# Antibody substitutions against a carrier domain-containing protein

The target was a carrier domain-containing protein, or possibly one domain of it.

Target sequence: MTAPLPDALDDLVLRHVAAALGIAPADVDPTGDLAGLGLGSVQVLALLGDLEDALGVDLDPEAVVDNPTPRALAEHLRSVVDVPGTAA

Starting antibody Fv: VH: QVQLVQSGAEVKKPGASVKVSCKASGYTFIDGALHWVRQAPGQGLEWMGRIITVEGVAKYAPRLQDRVTMTRDTSTSTVYMELSSLRSEDTAVYYCARLAKSRKYDDYWGQGTTVTVSS VL: DVVMTQSPLSLPVTLGQPASISCKSSQSLVSSAGKTRLNWFQQRPGQSPRRLIYEASNRASGVPDRFSGSGSGTDFTLKISRVEAEDVGVYYCMQDLNGTATFGQGTRLEIK

Modelled complex:
Amino acid sequence: MTAPLPDALDDLVLRHVAAALGIAPADVDPTGDLAGLGLGSVQVLALLGDLEDALGVDLDPEAVVDNPTPRALAEHLRSVVDVPGTAA
Amino acid sequence: QVQLVQSGAEVKKPGASVKVSCKASGYTFIDGALHWVRQAPGQGLEWMGRIITVEGVAKYAPRLQDRVTMTRDTSTSTVYMELSSLRSEDTAVYYCARLAKSRKYDDYWGQGTTVTVSS
Amino acid sequence: DVVMTQSPLSLPVTLGQPASISCKSSQSLVSSAGKTRLNWFQQRPGQSPRRLIYEASNRASGVPDRFSGSGSGTDFTLKISRVEAEDVGVYYCMQDLNGTATFGQGTRLEIK
Repeated sequence: MTAPLPDALDDLVLRHVAAALGIAPADVDPTGDLAGLGLGSVQVLALLGDLEDALGVDLDPEAVVDNPTPRALAEHLRSVVDVPGTAA
Repeated sequence: QVQLVQSGAEVKKPGASVKVSCKASGYTFIDGALHWVRQAPGQGLEWMGRIITVEGVAKYAPRLQDRVTMTRDTSTSTVYMELSSLRSEDTAVYYCARLAKSRKYDDYWGQGTTVTVSS
Repeated sequence: DVVMTQSPLSLPVTLGQPASISCKSSQSLVSSAGKTRLNWFQQRPGQSPRRLIYEASNRASGVPDRFSGSGSGTDFTLKISRVEAEDVGVYYCMQDLNGTATFGQGTRLEIK
């Protein structure tokens, strides 16, 4: 049983992953490895850029290595955007 | 085409609050952070903060953190900036803006909202 | 807090001559991905700001090639190779590292 995506950030990630793959968001397996879903390194960098624009944050390419599924990436992004003002 | 349409000019007394709205259209509202930037007469640009519209999470400039609140309403594609405990130095034009981080998207600015704080 | 310091604050320039504006940040603007989060904006009289340069040295779409940006880490420069009458306005550097932004004080460019 795959739980539905519970919030708008999960949906945002799935929509951008789906766009990068050229498929419908409903067809993206949120627990599937991004490389296994067919995203090459160029597409992953483009995905990160789209997420940076949508969320107004800086993302490290290692974020995908450490969070290699749409669900894990969305969970990581939630922690990035929920941090109140950075130490500066 | 992207548009950011702001609410009209406001005249306020010191100690009051002001809430400025910014209605977005022409793009997927939750796919963009919106910034607030103000400019006092004859002065430079001051970044006030930004709100991530998908989550409603904001960051504020440290100078304003205690007085500014940013919110959004996804059903109307509108963000709000509220500044409390107004002082004469808060007299400025207030802009909402969609500011790109990558070269893929363009910047868009609202038309500006003049807020005048006078006794 | 990131402090952005511009110099000069006023820059009178003879038409057709080069102009150079300095911006210094209180801390490095390099992100964990190696991108330098320094931007230059132009604000013409009565207009909203227009981005000229992103990531320290890349011209935004539609910006003439007489504008160039350079620098790294904490020290940045905007150059105009040949100033034209339409270049009158105020120029701002802006950092956008780590989800926040800070503008410099602005440099007013005038034709003398």

The target site combined an acidic helix and loop (Asp50, Glu52, Asp53, Asp58), a hydrophobic patch (Ala8, Leu9, Leu12, Leu55, Val81), and nearby Arg15 and His16. Numbering is sequential along each chain and follows no antibody scheme.

All structures and binding outcomes were computational estimates, and none was measured. Each variant was compared with its parent, the best design up to that point.

## Light-chain R37H

Light-chain Arg37 formed salt bridges with target Glu52 and Asp58. Histidine here greatly reduced predicted binding, and the parent was kept. The variant could not be placed reliably on the target. A shorter, mostly neutral side chain probably could not replace arginine between these carboxylates.

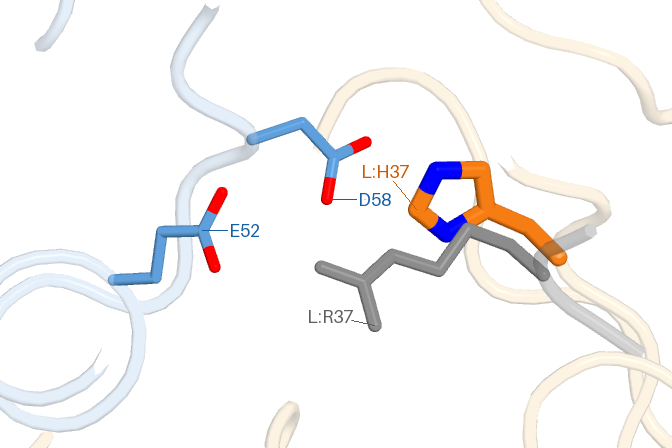
Light-chain R37H is shown with the old side chain gray, the new one orange, and target Glu52 and Asp58 blue. Only one of the repeated predictions is pictured each time, with dashes for its possible hydrogen bonds; the text counts only contacts that most of the models share.

## Heavy-chain A100T and S102K

Heavy-chain Ala100 grazed target Asp53, to which heavy-chain Ser102 hydrogen-bonded through both backbone and side chain. Predicted affinity decreased with the pair. Thr100 remained peripheral, while Lys102 lay against target Gly49 and kept only the backbone bond. Losing the serine hydroxyl may explain the result, although neither substitution was isolated.

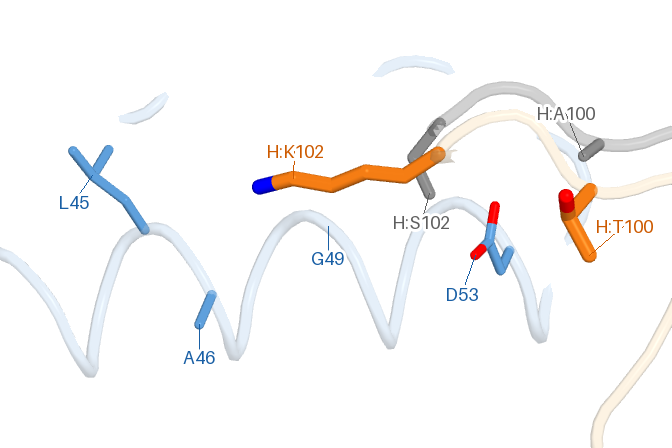
Heavy-chain A100T and S102K appear with target Gly49 and Asp53.

## Heavy-chain K101Y and light-chain A33L

Heavy-chain Lys101 lay along target Gly56 and Val57, with a salt bridge to Asp58 and a backbone bond to Asp53. Light-chain Ala33 touched target Pro61. Predicted binding was essentially unchanged, so the parent stayed. Tyr101 hydrogen-bonded to Asp58, and both new side chains reached target Glu52, perhaps offsetting the lost salt bridge and backbone bond.

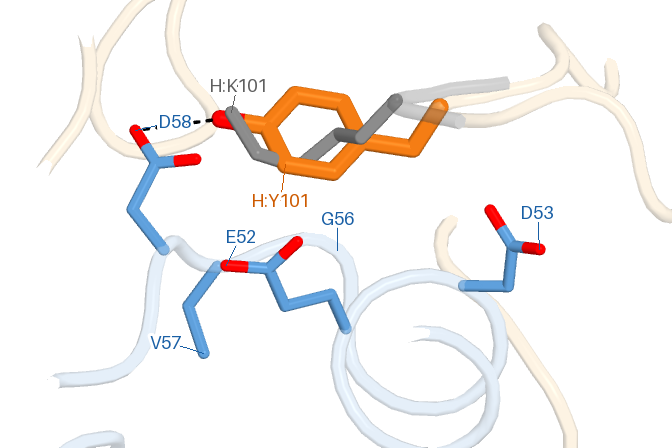
Heavy-chain K101Y appears with target Glu52, Gly56, Val57 and Asp58.

## Heavy-chain K59L and light-chain S32Y

Heavy-chain Lys59 had no persistent target partner, and light-chain Ser32 only brushed target Asp60. The substitutions left predicted affinity about the same and were not kept. Leu59 met target Pro84, and Tyr32 met target Asp60 and Ala87. Contacts near the target's possibly mobile tail may have been worth little.

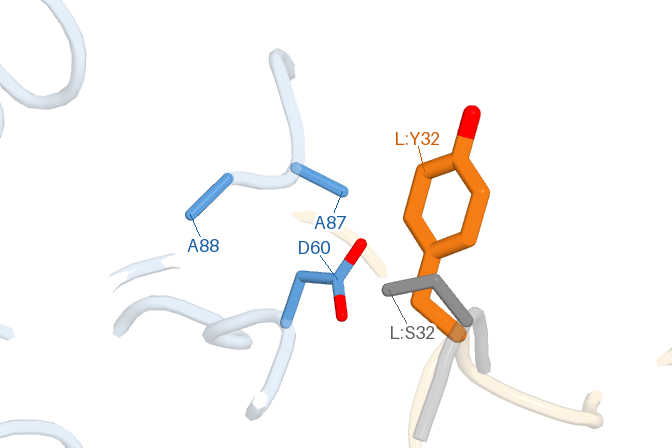
Light-chain S32Y appears with target Asp60, Ala87 and Ala88.

## Heavy-chain G32W and V54K

Heavy-chain Gly32 grazed target Asp53 and Ala54, while heavy-chain Val54 rested on target Ala8, Leu9 and Leu12. Predicted binding was reduced. Trp32 packed against Asp53, and Lys54 gained a salt bridge to target Asp11 but left the leucines. Lost hydrophobic packing was a plausible cause, though the tryptophan could have contributed.

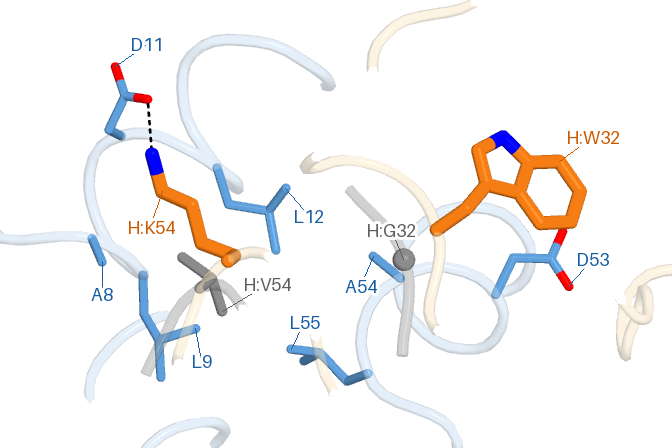
Heavy-chain G32W and V54K appear with target Ala8, Leu9, Asp11, Leu12 and Asp53.

## Heavy-chain I30Y and I52V

Heavy-chain Ile30 lightly touched target Leu12, Arg15 and Ala54, and heavy-chain Ile52 sat against target Leu55 and Val81. Predicted affinity increased, and this variant became the parent. Tyr30 reached target Ala8, while Val52 kept the isoleucine's partners. Either added packing or an easier fit for valine could have been responsible.

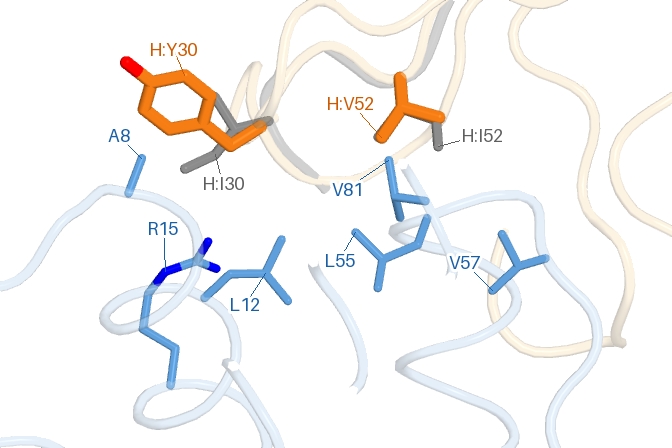
Heavy-chain I30Y and I52V appear with target Ala8, Leu55 and Val81.

## Heavy-chain D31F and S102N

Heavy-chain Asp31 made a salt bridge with target Arg15 and a hydrogen bond to His16, while heavy-chain Ser102 bonded to target Asp53. Together the substitutions sharply reduced predicted binding. Phe31 offered only packing, against target Leu12, Arg15 and His16. Asn102 bonded to target Gly49 and Glu52 but lacked the side-chain bond to Asp53. The new contacts apparently could not replace the original polar ones.

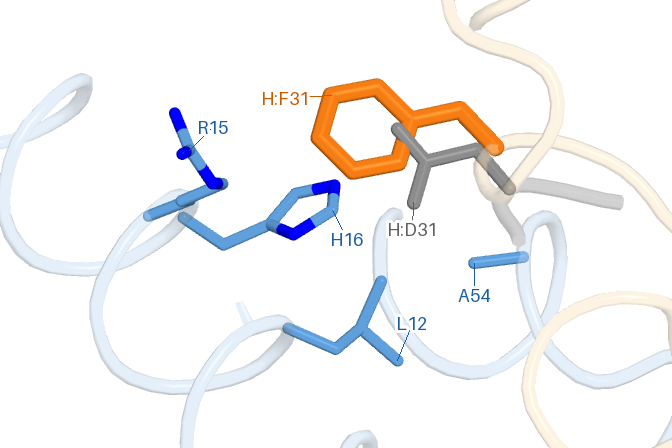
Heavy-chain D31F appears with target Leu12, Arg15 and His16.

## Light-chain D96E and T100R

Light-chain Asp96 and Thr100 scarcely reached target Asp58 and Thr86, respectively. With both replaced, predicted affinity decreased. Glu96 remained marginal and Arg100 found no stable partner, so the contacts did not explain the loss.

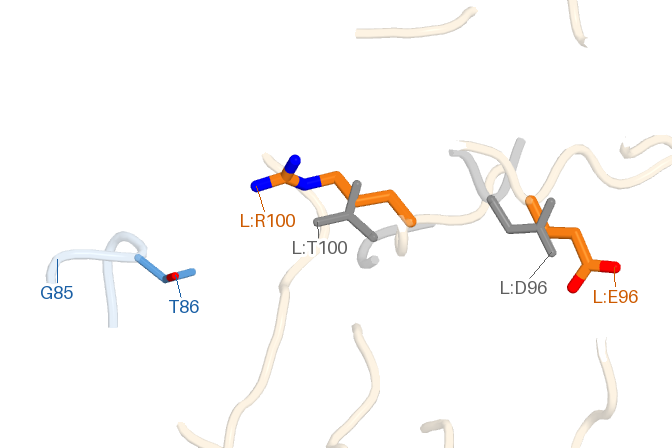
Light-chain D96E and T100R appear with target Gly85 and Thr86.

## Heavy-chain G32F

In this parent, heavy-chain Gly32 shared a backbone hydrogen bond with target Ala54. Phenylalanine improved predicted binding and was carried forward. Its ring lay against target Asp53, and the backbones of flanking heavy-chain Asp31 and Ala33 now bonded to those of target Ala54 and Asp53, respectively. The ring probably helped seat the loop against the end of the helix.

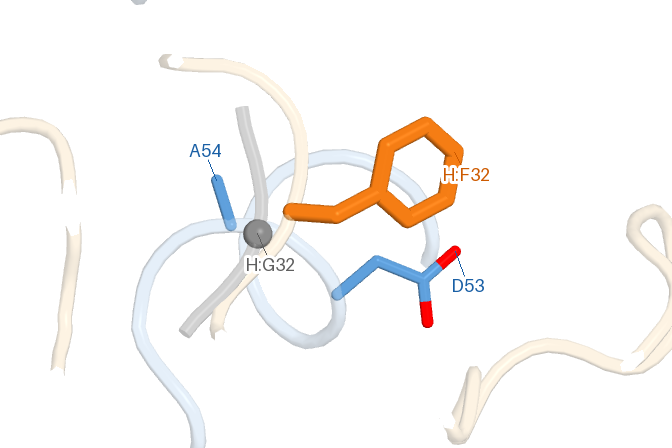
Heavy-chain G32F appears with target Asp53 and Ala54.

## Heavy-chain S102R

Heavy-chain Ser102 touched target Gly49 and hydrogen-bonded to Asp53. Predicted binding was reduced by arginine. Arg102 reached target Ala46 and formed a salt bridge with Asp50, but lost the side-chain bond to Asp53. Lysine and asparagine had lost it too, suggesting that a small, well-placed hydroxyl mattered more than complementary charge.

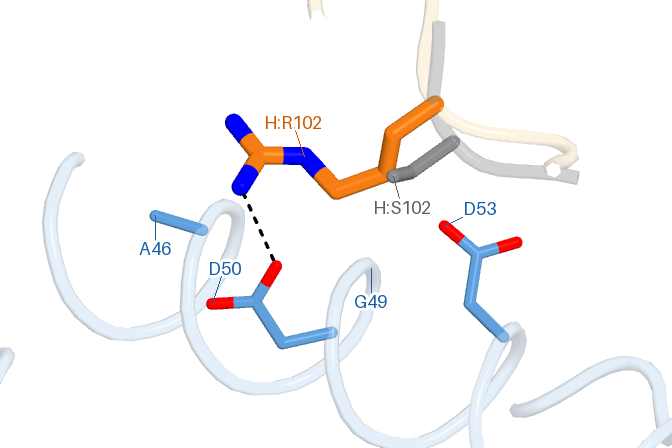
Heavy-chain S102R appears with target Ala46, Gly49, Asp50 and Asp53.

## Heavy-chain Y105R

Heavy-chain Tyr105 made only glancing contact with target Asp50 and Asp53. Predicted affinity held about level with arginine, and the parent was retained. Arg105 formed a salt bridge with Asp50, whose benefit may have been cancelled by the cost of stripping water from the charges.

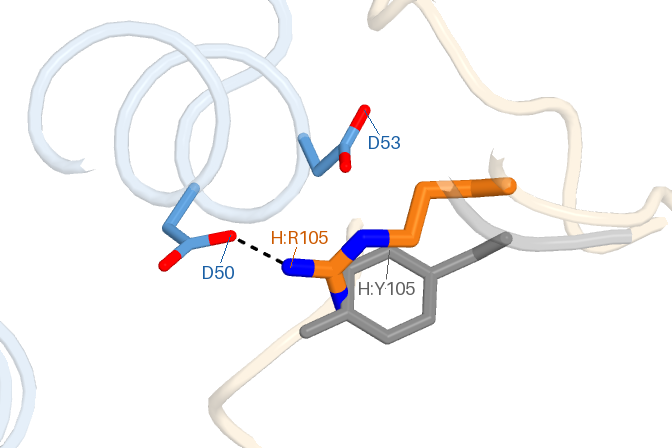
Heavy-chain Y105R appears with target Asp50 and Asp53.

## Heavy-chain D31W and K59V

The side chain of heavy-chain Asp31 engaged target Arg15 and His16, and heavy-chain Lys59 now touched target Pro84. Predicted affinity decreased. Trp31 kept the backbone bond to target Ala54 and leaned on His16, while Val59 nearly lost Pro84. The missing Arg15 salt bridge was a likely cause, although K59V was not tested alone.

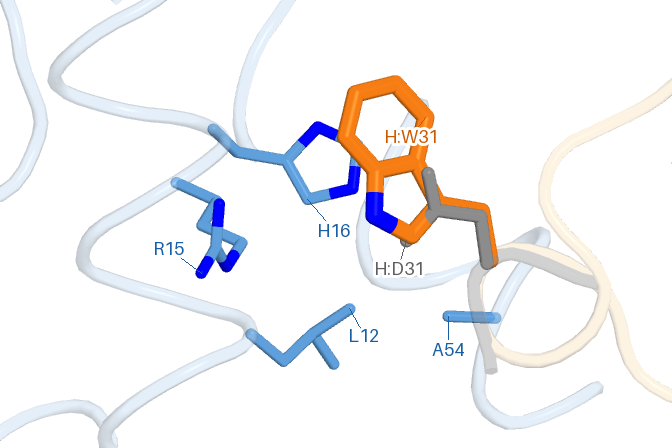
Heavy-chain D31W appears with target Arg15, His16 and Ala54.

## Heavy-chain D31K and F32W

Heavy-chain Asp31 paired with target Arg15 and His16, and heavy-chain Phe32 rested on target Asp53. A large reduction in predicted binding followed their replacement. Lys31 lost the aspartate's side-chain bonds, Trp32 still touched Asp53, and heavy-chain Ser102 lost its backbone bond to that residue. A positive charge near Arg15 and a bulkier ring may both have hurt.

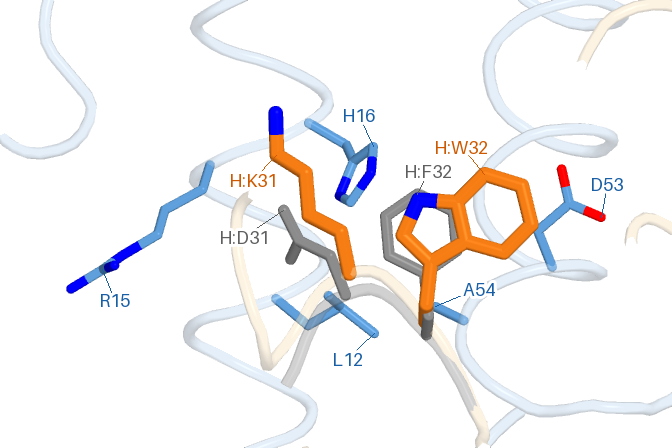
Heavy-chain D31K and F32W appear with target Arg15, His16, Asp53 and Ala54.

## Heavy-chain D31H

Here heavy-chain Asp31, the partner of target Arg15 and His16, was replaced alone. Predicted binding was reduced. His31 touched His16 and kept the backbone bond to target Ala54, but made neither the salt bridge nor the His16 hydrogen bond. This supported the inference that the carboxylate itself mattered.

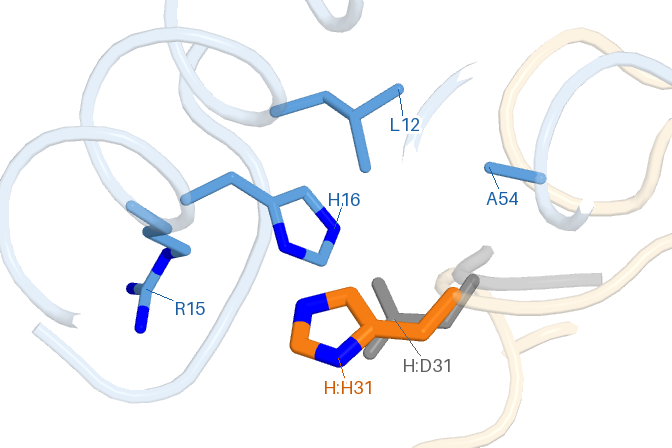
Heavy-chain D31H appears with target Arg15, His16 and Ala54.

## Heavy-chain Y30I and E55V

Heavy-chain Tyr30 touched target Ala8, while heavy-chain Glu55 lay on target Leu9 and Val81, near the like charge of Asp82. Predicted affinity increased, and both substitutions were kept. The restored Ile30 made only faint contacts, and Val55 packed against Leu9. Removing a repelled carboxylate from a hydrophobic surface was the likely benefit, though the pair was not separated.

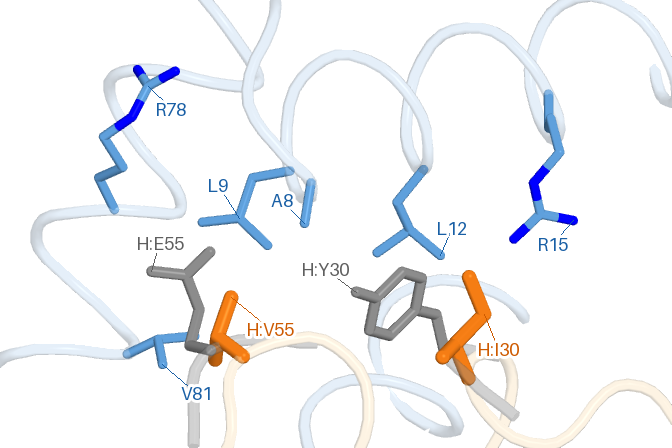
Heavy-chain Y30I and E55V appear with target Ala8, Leu9, Leu12 and Val81.

## The final design and the target's preferences

This last variant was the best overall, with predicted binding greatly improved over the start and a confidently modelled interface. Its net substitutions were heavy-chain G32F, I52V and E55V.

Final design: VH: QVQLVQSGAEVKKPGASVKVSCKASGYTFIDFALHWVRQAPGQGLEWMGRIVTVVGVAKYAPRLQDRVTMTRDTSTSTVYMELSSLRSEDTAVYYCARLAKSRKYDDYWGQGTTVTVSS VL: DVVMTQSPLSLPVTLGQPASISCKSSQSLVSSAGKTRLNWFQQRPGQSPRRLIYEASNRASGVPDRFSGSGSGTDFTLKISRVEAEDVGVYYCMQDLNGTATFGQGTRLEIK

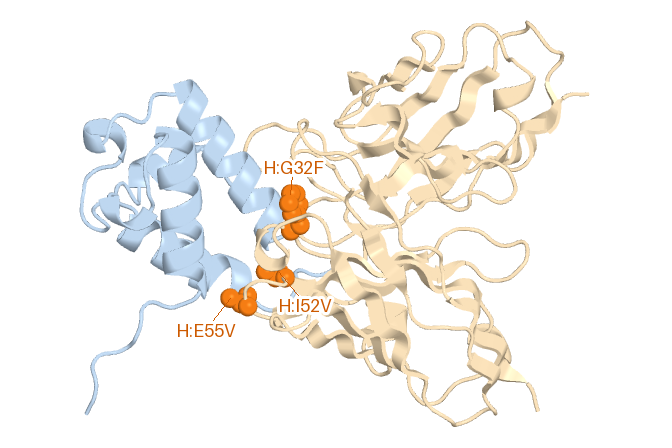
The final complex shows the target pale blue and the antibody pale orange, with side chains that differ from the start as orange spheres.

On the acidic surface, the predictions favored light-chain Arg37 between target Glu52 and Asp58. Heavy-chain Lys101 and Lys104 also paired with target Asp58 and Asp50, although tyrosine was tolerated at 101 in one double substitution and 104 was never varied. At target Asp53, they favored the small hydroxyl of heavy-chain Ser102 and the ring of heavy-chain Phe32. Opposite target Arg15 and His16, they favored the carboxylate of heavy-chain Asp31.

Over the hydrophobic patch, the favored design used compact valines at heavy-chain 52, 54 and 55, though all the evidence there came from paired substitutions. The predictions argued against charge on that patch, against larger residues at heavy-chain 102, and against replacing heavy-chain Asp31 or light-chain Arg37. Added salt bridges and peripheral packing did not reliably improve predicted binding.